# Interface edits in a minibinder against a DUF2000 protein

The target is a DUF2000 domain-containing protein from Actinomycetes.

Target sequence: MTARFDTKIAILLRDDLESWQRLNVTAFLSSAVAGAEPALIGEPYADADGTEYLAMFRQPVLVFTGNADLLTTAHGRALSRGLKLAVFTEELFGTGNDEDNRAAVRAVPAEKLNLVGIALHGPKNAVDKVLKGASLHP

Starting binder sequence: MSKEERKKVELDKLFQEIKKKYGEVSEMAIQEAMQIAEYAVANGLSADETLEQIKGRPPKFREVVREFIERIKKI

Structure prediction before any mutation:
Amino acid sequence: MTARFDTKIAILLRDDLESWQRLNVTAFLSSAVAGAEPALIGEPYADADGTEYLAMFRQPVLVFTGNADLLTTAHGRALSRGLKLAVFTEELFGTGNDEDNRAAVRAVPAEKLNLVGIALHGPKNAVDKVLKGASLHP
Amino acid sequence: MSKEERKKVELDKLFQEIKKKYGEVSEMAIQEAMQIAEYAVANGLSADETLEQIKGRPPKFREVVREFIERIKKI
């Protein structure tokens, strides 16, 4: 009998992003969570012929939206709780490579990050407290 | 047993009950529905407010979410 998951994977997106931005930010943030916690990845897939495909998250990913102030607040909540956090800043839409991306984030103090998205994994109650005030993404 | 431990036991029991009741719904969908419902209750959202946010989801999924919300509120 499969047990209830007692942790959550959640992504919070700024609510003014265009469709392509929401997709891009979600994809990059998901990779950060998966890379940080490989145990969240399940077994490889296979079809009826036995061809194998890449494994994916073994539990739900919930996507939320909120305004810029909520992203800043949620960011602070996650850090104060000691939760690992992935961030995506607006500057990352304008950079040309991985090193420039890291430099753009490095240039900004935590409290001044221009956040367009964050992602985290943690205990259900902690994640829900971080996300207080958000809306489920339609 | 602490209050927190008793609540966890009741939530685990609820999860198994709902999974059994909605056997036609995939286990992953039941897991997701419960996580939505737990978020909703923790944030003081009514069932109607929550279902409005997920109005694009299949009717059966929304039914599961509603039942989780109503049941979790009583734990």

All structures here are predicted, and each verdict on binding is computed from them rather than measured.

1. The mutant Q16T, Q53Y scores below the starting design, which remains the best design so far. Binder Q16 lies against target M1 and hydrogen-bonds to the backbone of target T2, whereas the shorter threonine makes no lasting contact. Binder Y53 still rests on target S135 and L136, but trades a hydrogen bond to the L136 backbone for one to S135. Either lost backbone bond could account for the decline.

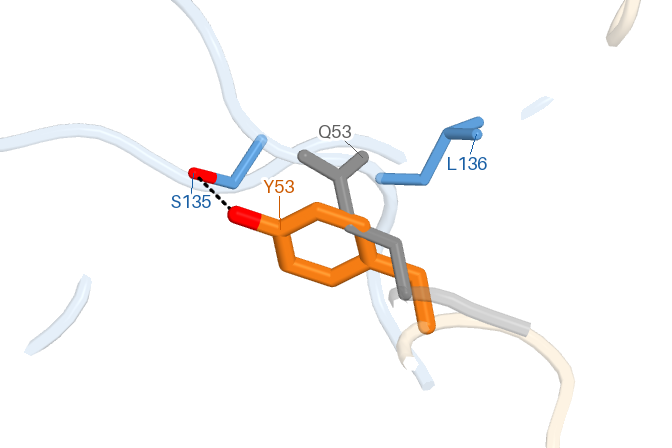
Q53Y beside target S135 and L136, with the old side chain in gray, the new one in orange and target residues in blue. Each close-up shows one of several predicted models, with close polar atoms joined by dashes; only those that persist from model to model count as bonds in the text.

2. The pair L11Y, I36V is predicted to be harmless, but brings no gain and is not kept. Tyrosine leans on target R4 as leucine does, and valine preserves isoleucine's contact with target L136. Both binder positions seem to tolerate some change in size when the nonpolar contact survives.

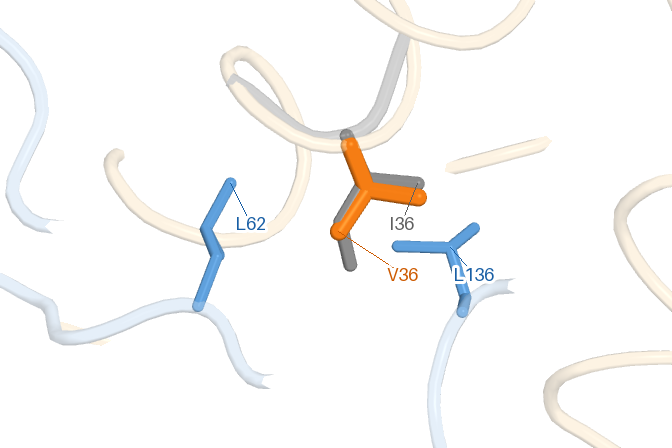
I36V with target L62 and L136.

3. With K8Q and F15D, the binder scores about level with the starting design, which stays in place. Binder K8 only grazes the target, while Q8 hydrogen-bonds to target R4. Aspartate at binder position 15 keeps the contact with target R4 but gives up target A3. Nearby, binder Q16 and Q31 each lose a hydrogen bond to the target backbone as binder K19 and E27 gain such bonds, so the changes may cancel.

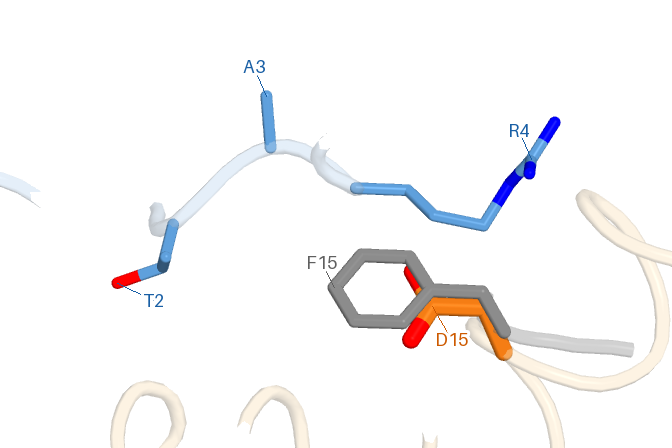
F15D with target T2, A3 and R4.

4. Combining Q35D with Y39F is predicted to improve binding, and both edits are carried forward. Binder D35 loses glutamine's hydrogen bond to the backbone of target T7, but stays against target K8 and L62 and adds a salt bridge to target K124. Binder F39 keeps a ring against target F64, D128 and L131, although without a hydroxyl it loses tyrosine's bonds to the target backbone. The new charge pair is a plausible source of the gain, but this mutant does not separate the edits.

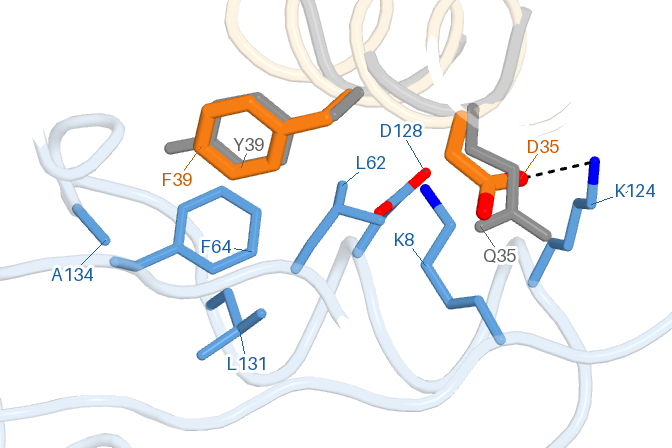
Q35D and Y39F among target K8, L62, F64, K124, D128, L131 and A134.

5. The Q31R, E38D mutant is predicted to bind more weakly than the best design so far and is set aside. The amide of binder Q31 hydrogen-bonds to the backbone of target A3 and F5. Arginine lies along target F5, Q59 and P60 but makes neither bond. Because binder D38 retains the salt bridges to target R4 and K124, the missing amide is the likelier cause.

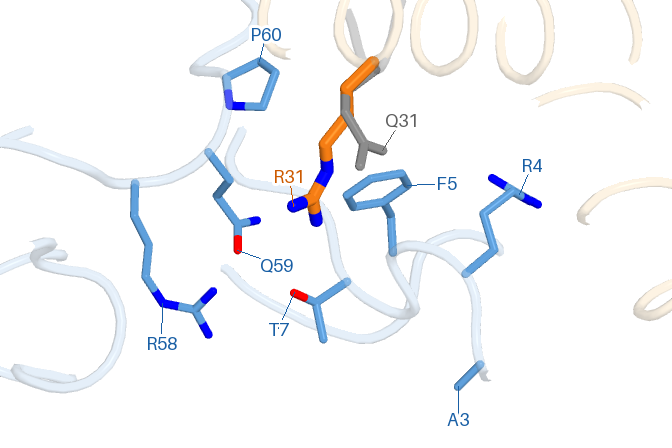
Q31R with nearby target residues, including A3, F5, Q59 and P60.

6. Together, F15L and M28Y are predicted to impair binding, so neither is retained. Leucine still touches target R4 but no longer covers target A3. Binder M28 spans target R58, Q59 and P60, whereas tyrosine engages only R58, adding a hydrogen bond to its backbone. Binder Q31 also loses its bond to target F5. Reduced packing on both target loops may outweigh the new hydrogen bond.

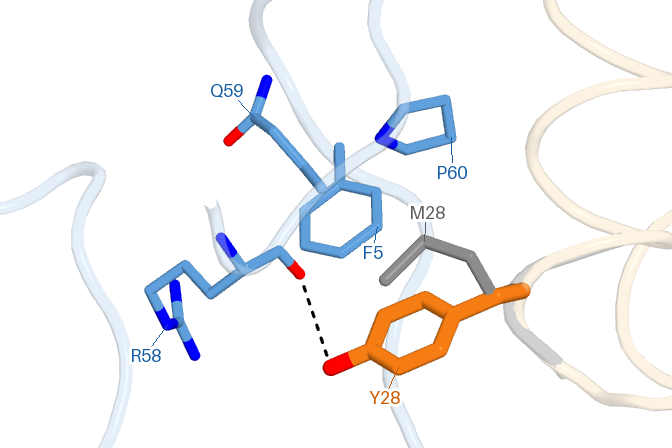
M28Y with target F5, R58, Q59 and P60.

7. The edits K8M and D35S leave predicted binding about unchanged, and the best design so far stands. Methionine removes a positive binder charge from beside target R4 but makes little contact itself. Serine keeps the backbone hydrogen bond with target K8 and the contact with target L62, and replaces the salt bridge to target K124 with a hydrogen bond. A small polar side chain that engages this lysine may therefore suffice, even without a charge.

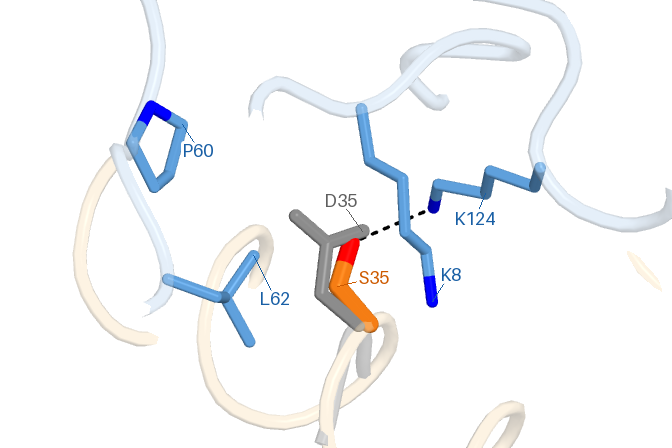
D35S with target K8, P60, L62 and K124.

8. The mutant F15W, M34D is predicted to bind more tightly and becomes the best design so far. Tryptophan's larger ring system covers target T2 as well as A3 and R4. At binder position 34, a methionine that simply rests on target R4 gives way to an aspartate that forms salt bridges with both target R4 and K124. Broader packing and better charge pairing could each contribute.

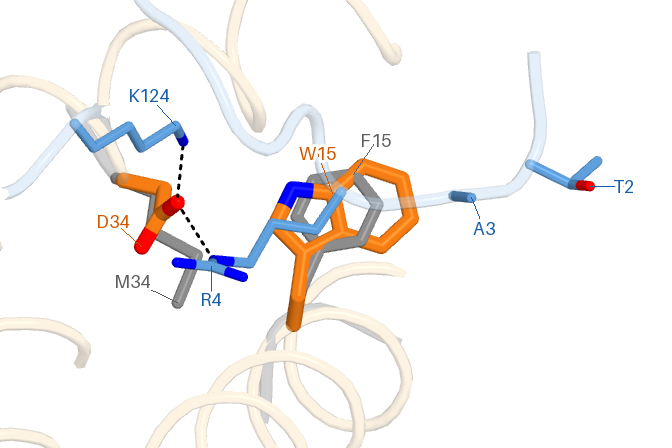
F15W and M34D with target T2, A3, R4 and K124.

9. Introducing Q31K and D35E makes the design far less likely to bind, by the model, and both edits are dropped. Binder K31 touches only target P60, losing glutamine's bonds to the backbone of target A3 and F5. Binder E35 has the same charge as aspartate, yet it extends toward target P60 and loses the salt bridge to target K124. This suggests that side-chain length matters at position 35, although the loss at position 31 may be just as costly.

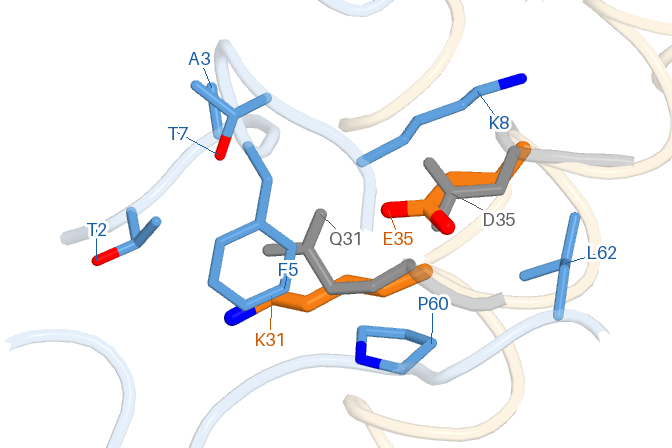
Q31K and D35E among target residues including A3, F5, K8, P60 and L62.

10. The W15D, A42K mutant scores far below the best design so far and is discarded. Binder D15 forms a salt bridge with target R4 but leaves target T2 and A3 uncovered. Where alanine hardly reaches the target, binder K42 pairs with target D128 and hydrogen-bonds to target N125. Meanwhile, binder F39 loses its backbone hydrogen bond to D128, and binder Q16 its bond to target T2. The added charge pairs apparently cannot replace the lost packing and hydrogen bonds.

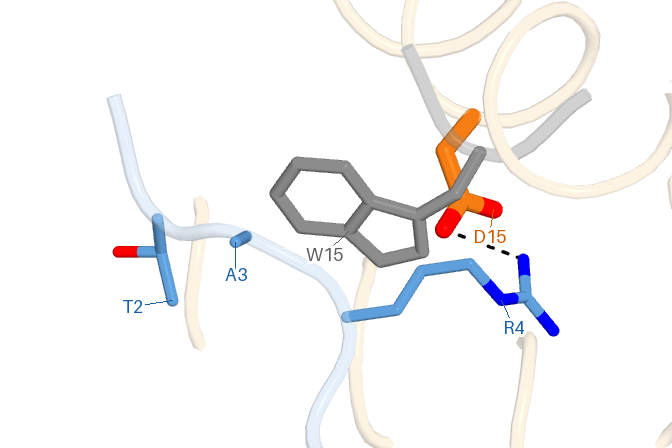
W15D with target T2, A3 and R4.

11. The pair E27R, D35L is predicted to be very harmful and is not carried forward. Binder R27 stays near the start of the target chain, touching M1 and bonding to the T2 backbone. Binder L35 fits against target K8, P60, L62 and K124, but cannot form aspartate's salt bridge. Placing a nonpolar group between two lysines without a polar partner for them is a likely penalty, and the charge reversal at binder position 27 may add to it.

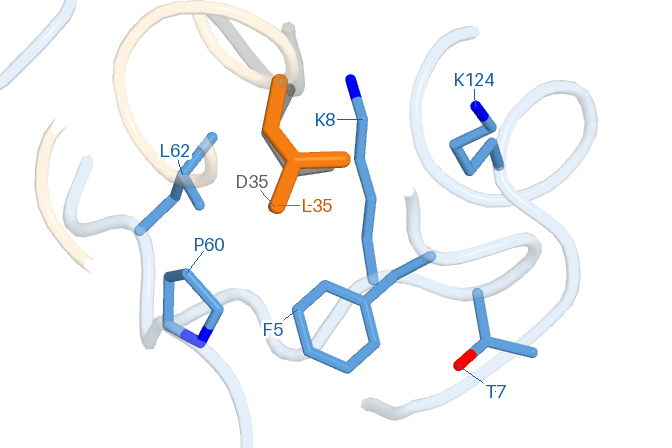
D35L with target F5, T7, K8, P60, L62 and K124.

12. With E27P and Q53M, the design is predicted to bind more weakly, so the best design so far is unchanged. Proline gives up the contact with target T2 and only brushes target M1, and binder Q31, a helical turn away, loses its bond to target A3. Binder M53 still lies on target S135 and L136 but lacks the amide that bonds to the L136 backbone. Either edit could be responsible.

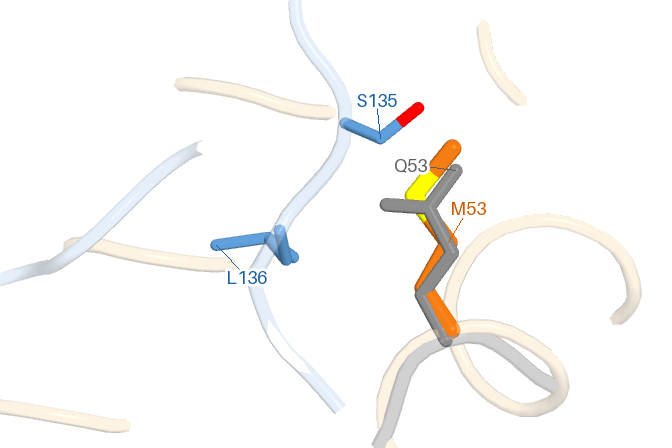
Q53M with target S135 and L136.

13. The edits L11D and A42N are predicted to impair binding severely, and neither is kept. Binder L11 supports target R4, which aspartate scarcely reaches despite its complementary charge. Binder N42 hydrogen-bonds to target D128, while binder F39 loses its backbone bond to that residue, as in mutant 10. A larger polar side chain at position 42 may thus compete with an existing interaction. Lost packing on target R4 and a broken bond between binder Q31 and target A3 may also count.

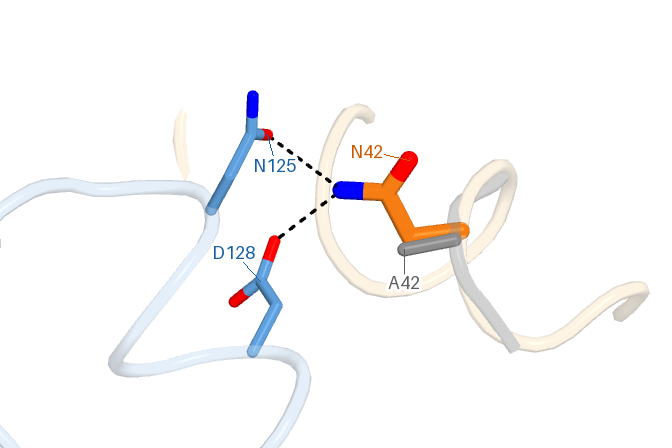
A42N with target N125 and D128.

14. The mutant F39Y, L45V scores above the best design so far and takes its place. The restored tyrosine keeps its ring against target F64, D128 and L131 and adds hydrogen bonds to the backbone of target L131, G133 and A134. Binder position 45 lies in a loop and has no persistent target contact with either side chain. The hydroxyl is therefore the likelier source of the gain, though an indirect effect of valine remains possible.

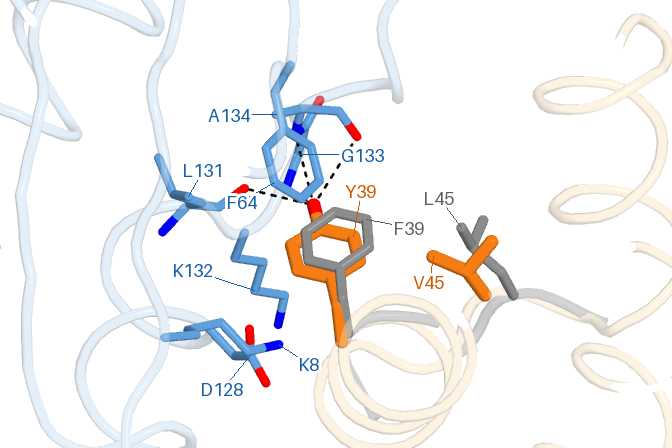
F39Y and L45V, with target residues including F64, D128, L131, G133 and A134.

15. Making D34M and Y39F together is predicted to be harmful, so the binder keeps D34 and Y39. Methionine touches target R4 but forfeits the salt bridges to target R4 and K124, and binder E38 also loses its bridge to R4. Phenylalanine preserves the ring contacts but not the hydroxyl's bonds to the target backbone. At both sites packing remains while polar interactions disappear, which suggests that those interactions add something packing alone does not.

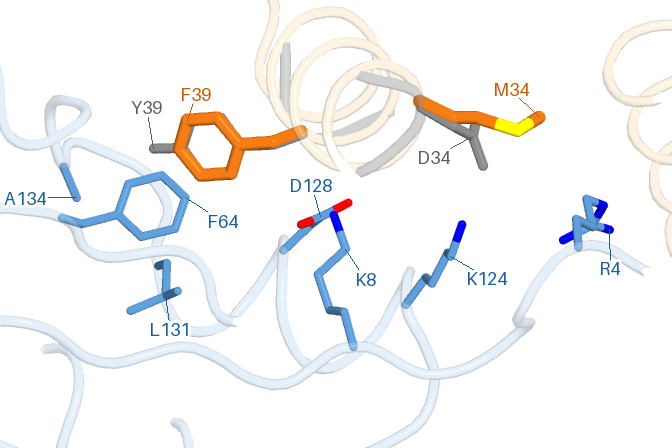
D34M and Y39F among target residues including R4, F64, K124, D128, L131 and A134.

16. The W15F, D35V mutant is predicted to bind far more weakly and is rejected. Phenylalanine contacts only target R4, leaving target T2 and A3. Valine sits against target K8, L62 and K124 without a salt bridge, and neighbouring binder D34 loses its bridge to target R4. Since valine is close to aspartate in size, position 35 appears to need polarity as well as compactness, although the smaller ring at position 15 may share the blame.

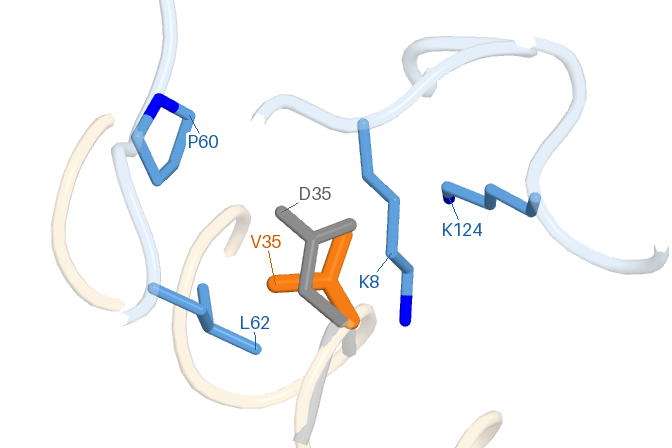
D35V with target K8, P60, L62 and K124.

The best design overall is mutant 14, which scores far above the starting design and has a confidently predicted interface. It differs from the start by F15W, M34D, Q35D and L45V.

Final binder sequence: MSKEERKKVELDKLWQEIKKKYGEVSEMAIQEADDIAEYAVANGVSADETLEQIKGRPPKFREVVREFIERIKKI

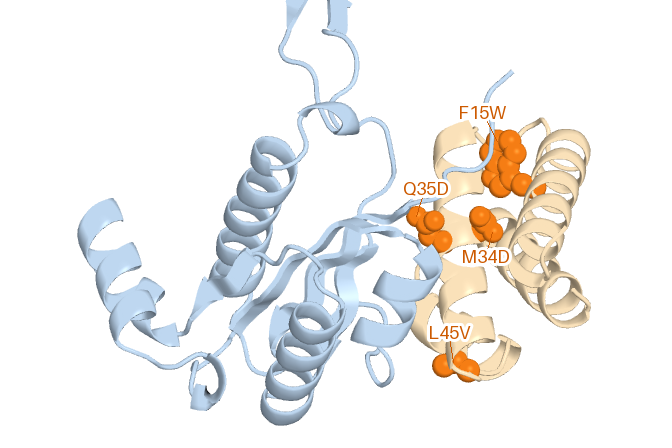
The final complex, with the target in pale blue, the binder in pale orange and side chains that differ from the start as orange spheres.

Because the edits come in pairs, what this target wants at any single position is an inference. The predictions favor an acidic patch on the binder's second helix, formed by D34, D35 and E38, facing target R4 and K124. Position 35 appears to need a short polar side chain that engages target K124. Aspartate and serine both serve, whereas mutants carrying glutamate, leucine or valine there score far lower.

On either side of this patch, the predictions favor side chains that hydrogen-bond to the target backbone: glutamine at binder position 31 for target A3 and F5, and tyrosine at 39 for target L131, G133 and A134, with its ring against target F64. Binder Q16 and Q53 make similar bonds to target T2 and L136. The preferred packing comes from tryptophan at binder position 15 across target T2 to R4, leucine or tyrosine at 11 against target R4, methionine at 28 against target Q59 and P60, and isoleucine or valine at 36 against target L136.

The lower-scoring mutants argue against a basic residue at binder position 31, aspartate at 11, proline or arginine at 27, and lysine or asparagine in place of A42. A new salt bridge or hydrogen bond is not reliably predicted to help when existing packing or backbone hydrogen bonds are lost along with it.